# Side-chain replacements in a minibinder for Treponema YjcQ

The target was the YjcQ protein from Treponema, possibly a single domain of it. Its site was a mostly helical surface, with methionines and aromatic residues alongside charged and polar ones.

Target sequence: MKNTAKNTIVCYNANMTKAFKTIYTLLNRLEKGLDYEDFDAEKEISPKALKITENRWNAYIKMLNDAGYITGVRIDDYINGEIDIDISEISLTLQGLQYLAENTMMVRMWNAFKTVKEVKDTIVP

The 67-residue minibinder faced this site with two helices.

Starting sequence: NHHHKEDREIEMDKVQFEVSAKFMKAESARLKEMRANGASEEEIKKFQMSLMKKFVAAMNAIIKAYQ

The predicted pose of the binder on its target:
């Protein structure tokens, strides 16, 4: 019954870090790859490389593309419902770089919250 | 079965991603405005704490909706 604040923190960490960790890793690897001519997208950000199912990977790539965070992705929808995604020319956009910067700011705010979480500020909203 | 559960988790991930992006953009815009208007560090921290509470509440509401 008195778990509301702790449950909120646990739920945020458990659910947010799974999806956002994968997305952050994907975008971060693209950002680091800007320094190299030999960036291998299949090796660095494939479903196998990110340790997720192909179905989840397809959804994340489409989501990032729709948001404008990545570019150079070819998405083919087939009549049978299958989706084929070619990432050989994938690149990070300026919006994607901004998202990475904003995500870092959210992490810093979260860490500041954890430092103060033992304070009884649930009384002083 | 397994595919239905995974598809539901993916849909929740998408909703959380979209909502978080809106929170991040709103936070950036408000901070830029507050700094331009000379807001103190205390005012900025108070805003950021208030926003974080709303963000966590929104994430938990989404999780509950997909249980």
């Amino acid at each position: 019954m008195k778990n509301t604040a702790k449950n909120t923190i646990v739920c945020y960490n458990a659910n947010m870090t799974k999806a956002f960790k994968t997305i952050y890793t994907l975008l971060n690897r693209l950002e680091k790859g800007l320094d190299y001519e030999d960036f291998d997208a299949e090796k660095e950000i494939s479903p196998k490389a990110l340790k997720i199912t192909e179905n989840r990977w397809n959804a994340y790539i489409k989501m990032l593309n729709d948001a404008g965070y990545i570019t150079g992705v070819r998405i083919d929808d087939y009549i049978n419902g299958e989706i084929d995604i070619d990432i050989s020319e994938i690149s990070l956009t300026l919006q994607g770089l901004q998202y990475l910067a904003e995500n870092t700011m959210m992490v810093r705010m979260w860490n500041a919250f954890k430092t103060v979480k033992e304070v009884k500020d649930t009384i002083v909203p | 079965n397994h595919h239905h559960k995974e598809d539901r988790e993916i849909e929740m991930d998408k909703v959380q991603f979209e909502v978080s992006a809106k929170f991040m953009k709103a936070e950036s815009a408000r901070l830029k405005e507050m700094r331009a208007n000379g807001a103190s560090e205390e005012e900025i921290k108070k805003f950021q704490m208030s926003l974080m509470k709303k963000f966590v509440a929104a994430m938990n509401a989404i999780i509950k909706a997909y249980q």

Each round made replacements in the current lead, meaning the best binder so far. Every structure, and every gain, loss or neutral effect, was a computational estimate rather than a measurement.

## Round 1: Gln16→Leu

Gln16, in the binder's first helix, lay against target Met16. Replacing it with leucine was expected to leave binding as it was. The pose shifted, but leucine met the same methionine, suggesting that either side chain could cover it. The starting design remained the lead.

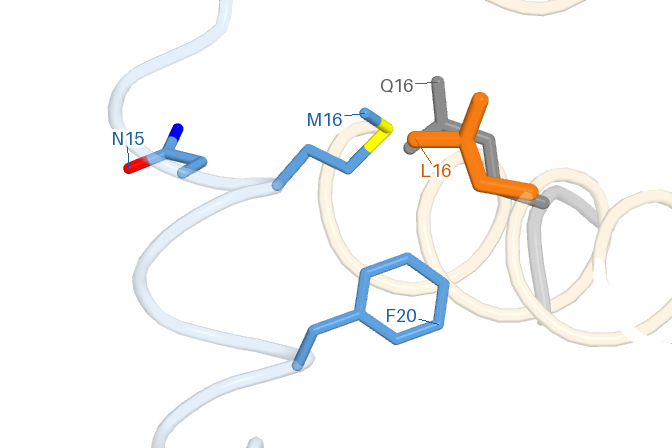
Gln16→Leu, with the old side chain in gray, the new one in orange, and target Asn15, Met16 and Phe20 in blue. These views use one predicted model apiece and draw its polar contacts as dashes; the discussion ignores those that don't recur across predictions.

## Round 2: Asn60→Phe

Asn60, in the second helix, only grazed target Tyr12. The computed binding call for phenylalanine was a gain, and it was adopted. The ring rested against target Tyr12 and Phe113, and in a shifted pose binder Ile63 also reached that tyrosine. Added nonpolar contact probably helped.

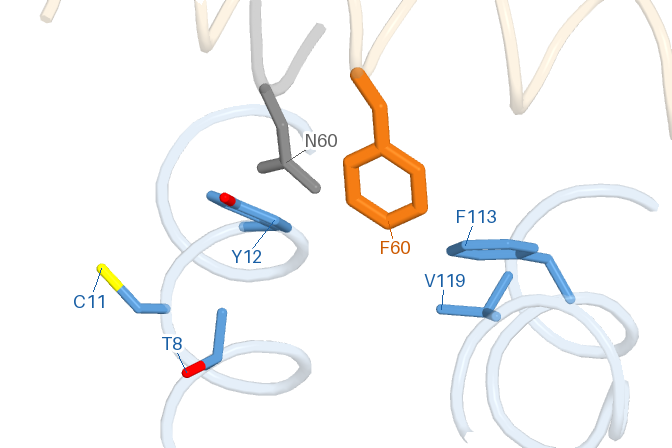
Asn60→Phe with target Thr8, Tyr12 and Phe113.

## Round 3: Ile63→Ser

Ile63, in the second helix, now touched target Tyr12. With the current lead as the baseline, serine raised predicted affinity and was kept. It still touched the tyrosine, so a large hydrophobic group seemed unnecessary, but the contacts did not explain the gain.

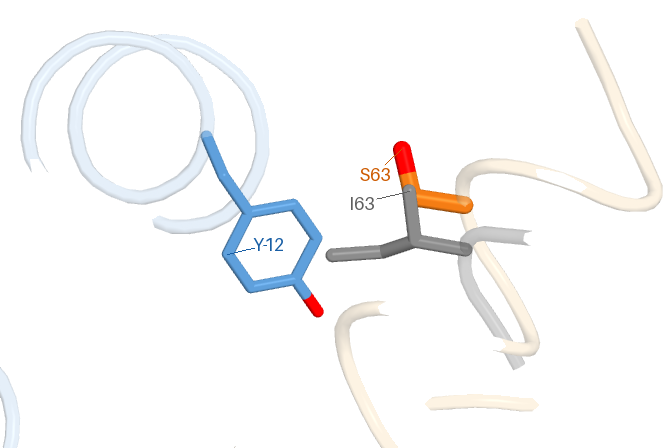
Ile63→Ser beside target Tyr12.

## Round 4: Lys25→Arg/Glu27→Ile/Phe60→Asn

In the first helix, Lys25 had no steady partner and Glu27 formed a salt bridge with target Arg108. In the second, Phe60 lay against target Thr8 and Tyr12. Together, the replacements were expected to improve binding, and all were carried forward.

The pose moved, and Ile27 settled against target Met105 and Met106. Arg25 only brushed target Tyr69 and Glu102, as Asn60 did target Tyr12. Matching a hydrophobic side chain to the methionines was a plausible cause, although this round isolated no single replacement.

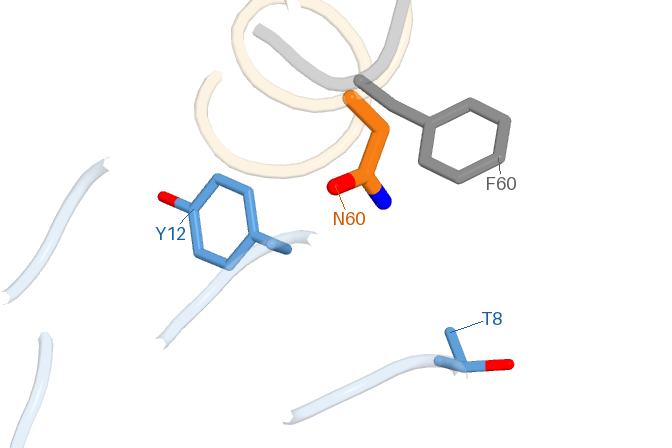
Phe60→Asn with target Thr8 and Tyr12.

## Round 5: Ile10→Trp

Ile10, in the first helix, nestled against target Asn55, Arg56 and Ala59. The predicted result for tryptophan was a large loss of binding, and isoleucine stayed. The complex could not be modelled reliably, leaving no new contacts to interpret. The indole ring may have been too bulky for this spot.

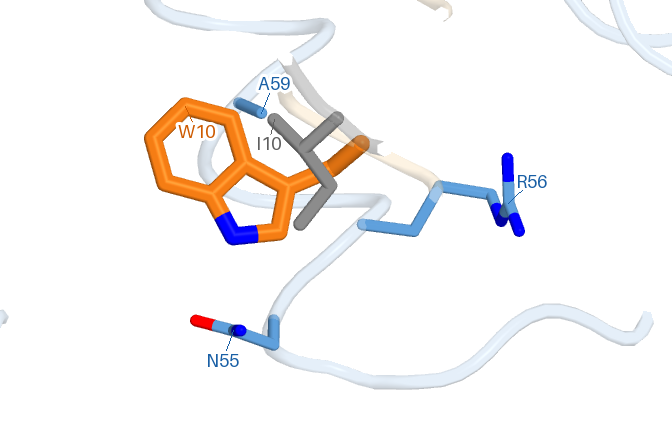
Ile10→Trp with target Asn55, Arg56 and Ala59.

## Round 6: Met24→Arg

Met24, in the first helix, sat among target Tyr99, Glu102, Asn103 and Met106. Relative to the current lead, arginine sharply lowered predicted affinity and was dropped. It retained target Tyr99 and Met106 and hydrogen-bonded to Asn103, but lost Glu102. The new bond probably could not repay the cost of partly burying a charge.

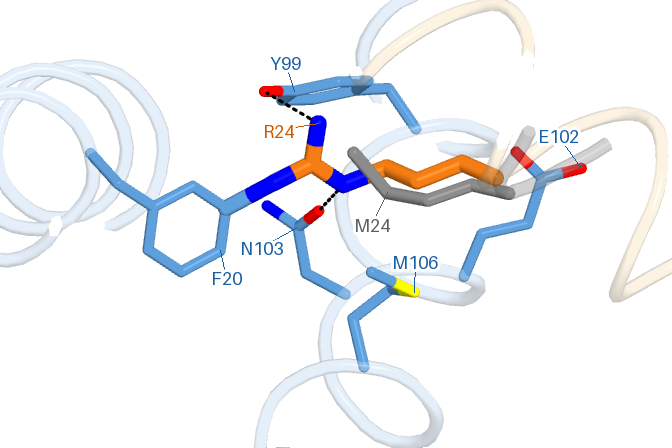
Met24→Arg among target Tyr99, Glu102, Asn103 and Met106.

## Round 7: Arg25→Lys

Binder Arg25 made only glancing contact with target Tyr69 and Glu102. Returning to lysine was expected to make little difference to binding. Lysine skimmed the glutamate and preserved the positive charge, so the two seemed interchangeable. The lead kept arginine.

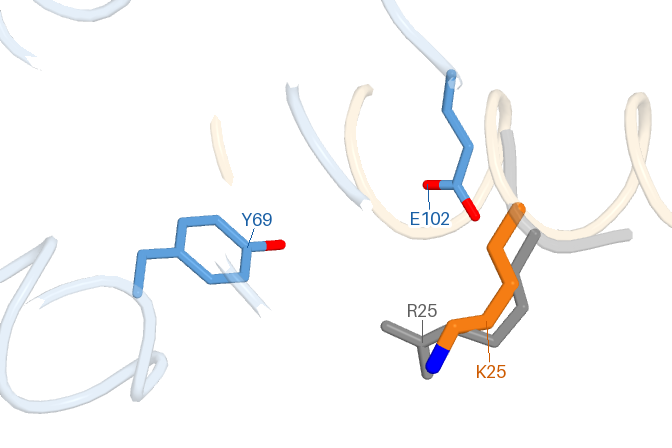
Arg25→Lys near target Tyr69 and Glu102.

## Round 8: Asp13→Glu/Leu51→Glu

Asp13, in the first helix, touched target Ala19 and Tyr60, with a hydrogen bond to that tyrosine and a salt bridge to target Arg56. Leu51, in the second, scarcely reached target Met109. The computed call for the pair was a gain in binding, and both entered the lead.

Glu13 preserved both polar links, Glu51 had no steady partner, and binder Ser28 gained contact with target Met105. The longer acid at position 13 may have fitted better, or a polar residue may have suited position 51; their effects were not separated.

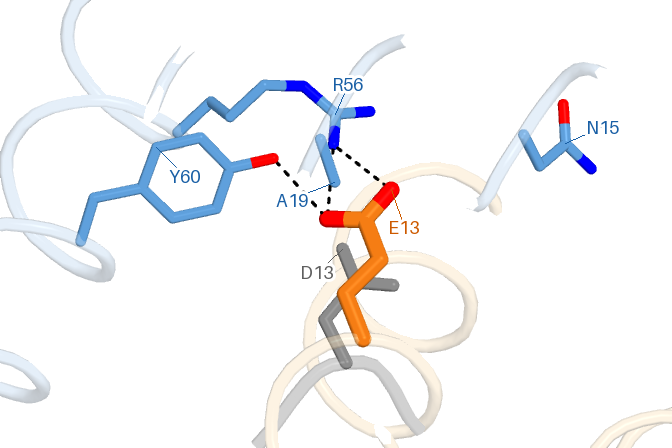
Asp13→Glu with target Ala19, Arg56 and Tyr60.

## Round 9: Ser28→Ala

Ser28, in the first helix, rested on target Glu102 and Met105. Against the current lead, alanine raised predicted affinity and was retained. It had the same neighbours, while second-helix contacts rearranged: binder Met52 traded target Phe113 for Val119, and binder Val56 reached target Thr122. Alanine favors helices and lacks a hydroxyl to bury, either of which could have helped.

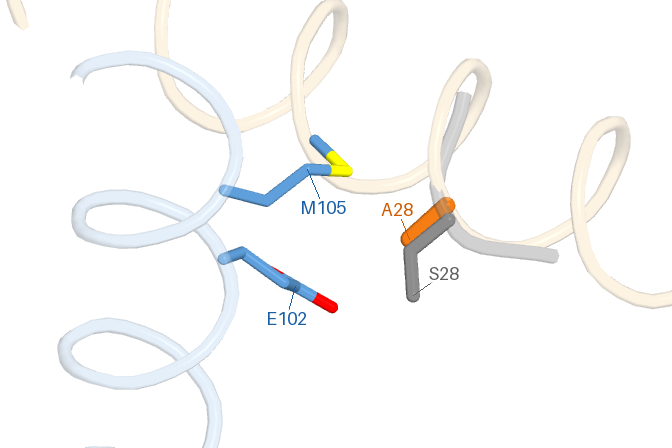
Ser28→Ala beside target Glu102 and Met105.

## Round 10: Met49→Leu

Met49, in the second helix, contacted target Phe113 and Val116. Leucine was expected to leave binding about the same, and the lead was unchanged. It held only the phenylalanine, suggesting that the valine contact mattered little.

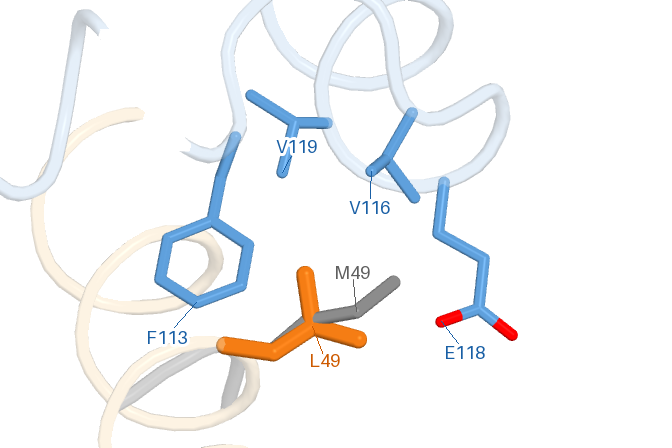
Met49→Leu with target Phe113 and Val116.

## Round 11: Ile27→Glu

Binder Ile27 lay across target Met105, Met106 and Met109. The computed call for restoring glutamate was a large loss of binding, so isoleucine stayed. Glutamate found no steady partner, and binder Arg25 and Ala28 lost packing too. A carboxylate presumably suited the methionine patch poorly, which supported a role for Ile27 in round 4.

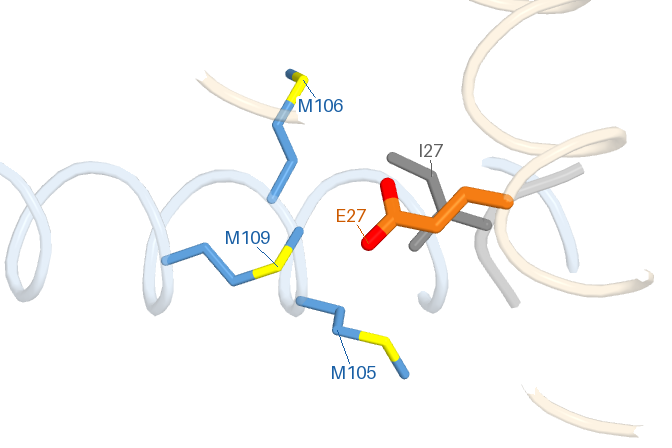
Ile27→Glu with target Met105, Met106 and Met109.

## Round 12: Glu6→Arg/Gln16→Phe/Ala21→Ile

Along the first helix, Glu6 hydrogen-bonded to target Thr53 and Asn55, Gln16 touched target Met16, and Ala21 touched target Tyr99. Compared with the current lead, the combination greatly lowered predicted affinity and was discarded.

Phe16 added contact with target Phe20, and Ile21 with target Tyr69. However, Arg6 merely grazed target Thr53, and binder Asp7 lost its hydrogen bond to target Asn55. The broken polar network was a likely cause, though crowding by Ile21 could not be excluded.

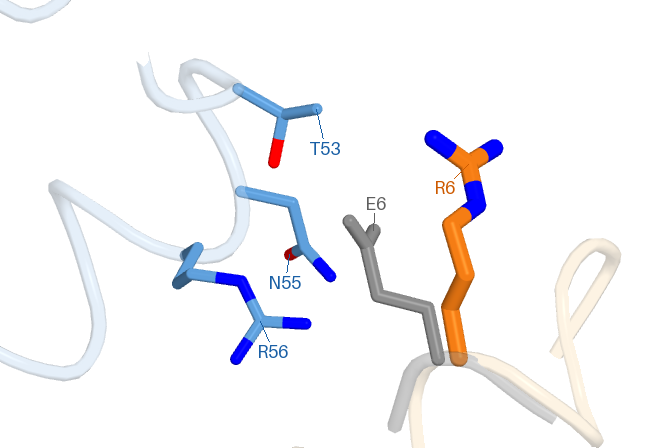
Glu6→Arg with target Thr53, Asn55 and Arg56.

## Round 13: Val56→Tyr

Val56, in the second helix, leaned on target loop residues Thr122 and Ile123. Tyrosine was expected to leave binding much as it was, and was not adopted. It contacted target Trp110 and Ile123 and hydrogen-bonded to the backbone of target Ile9. Losses elsewhere, including the bond from binder Ser63 to target Asn13, may have offset the additions.

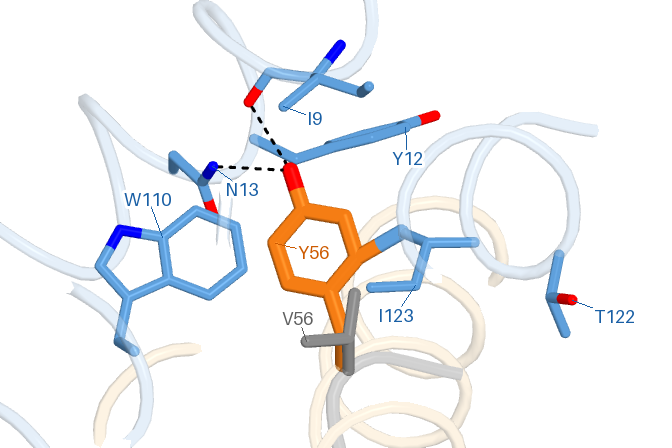
Val56→Tyr among target Ile9, Trp110, Thr122 and Ile123.

## Round 14: Gln16→Phe/Arg25→Thr

Binder Gln16 touched target Met16, while binder Arg25 by now lay against target Gln98 and formed a salt bridge with target Glu102. The computed binding call was no change, and the lead stood.

Phe16 again reached target Phe20, and Thr25 hydrogen-bonded to target Glu102. The salt bridge therefore seemed dispensable, and Phe16 alone looked unlikely to explain round 12.

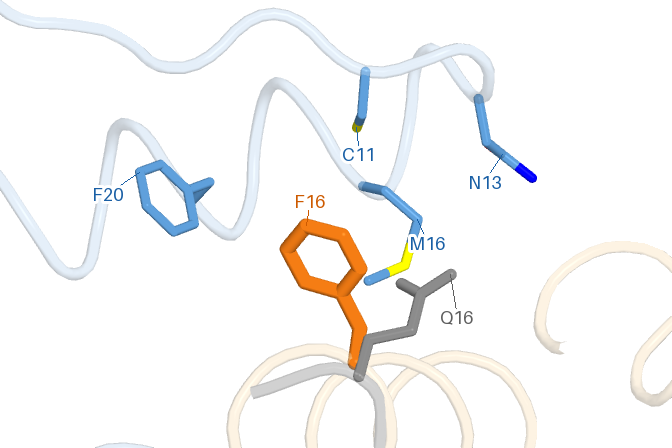
Gln16→Phe with target Met16 and Phe20.

## Round 15: Arg25→Gln/Ala28→Tyr/Met49→Phe

On the binder, Arg25 contacted target Gln98 and Glu102, Ala28 met target Glu102 and Met105, and Met49 met target Phe113 and Val116. The replacements kept predicted affinity near that of the current lead, and none was carried forward.

Gln25 touched target Glu102 without a salt bridge, Tyr28 added target Ala101, and Phe49 kept methionine's partners. Position 28 apparently had room for a ring, although opposing effects could have cancelled.

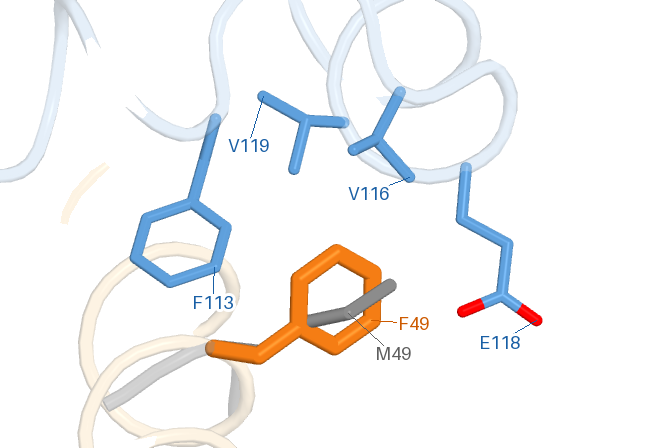
Met49→Phe with target Phe113 and Val116.

## Round 16: Met49→Phe

Binder Met49, against target Phe113 and Val116, was next replaced alone. Phenylalanine was expected to leave binding essentially unchanged, so methionine stayed. The ring also reached target Glu118 and Val119, suggesting that extra contact here brought little benefit.

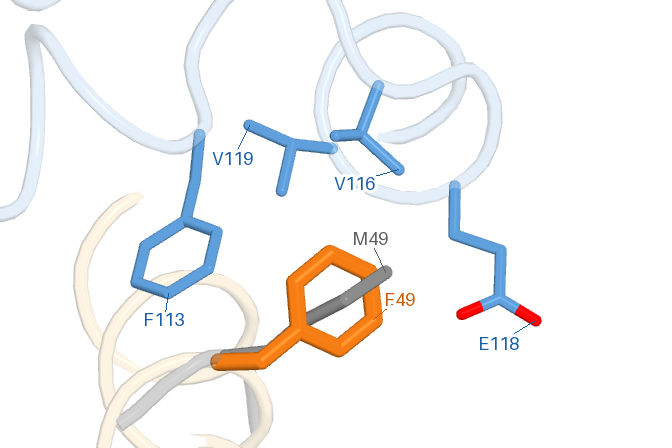
Met49→Phe among target Phe113, Val116, Glu118 and Val119.

## The overall best design

The lead from round 9 ranked best, with predicted binding far better than the start. It carried Asp13→Glu/Lys25→Arg/Glu27→Ile/Ser28→Ala/Leu51→Glu/Ile63→Ser, and its interface was modelled with confidence.

Final sequence: NHHHKEDREIEMEKVQFEVSAKFMRAIAARLKEMRANGASEEEIKKFQMSEMKKFVAAMNAISKAYQ

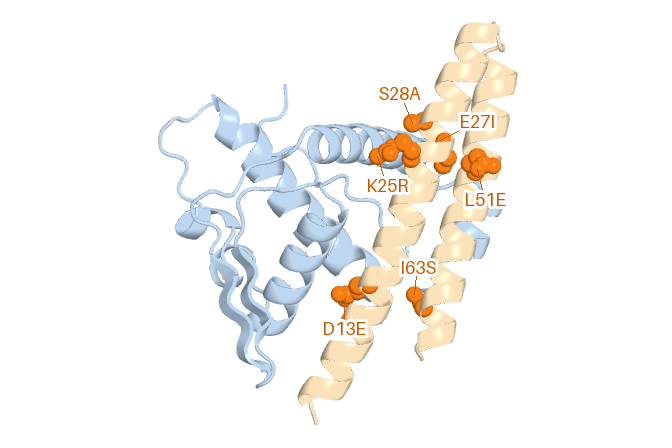
The whole final complex, with the target in pale blue, the binder in pale orange, and side chains that differ from the start as orange spheres.

## What this target wanted from a binder

The predictions favored aliphatic or methionine side chains at key first-helix positions: Ile10 beside target Ala59, Met24 against target Met106, and Ile27 across the methionine patch. Alanine was preferred to serine at position 28. Binder Phe17, never varied, sat among target Ile23, Met63, Leu64, Tyr69 and Tyr99.

The favored design placed acids opposite polar partners, with binder Glu6 and Asp7 bonding to target Asn55, and binder Glu9 and Glu13 pairing with target Arg56. Its second helix supplied nonpolar contact through Met49, Met52, Phe55, Val56 and Met59. Binder positions 16, 25, 49 and 56 accepted alternatives without predicted benefit, even when contacts were added.

The predictions argued against tryptophan at binder position 10, arginine at 24 and glutamate at 27, and less certainly against disturbing the hydrogen bonds around Glu6.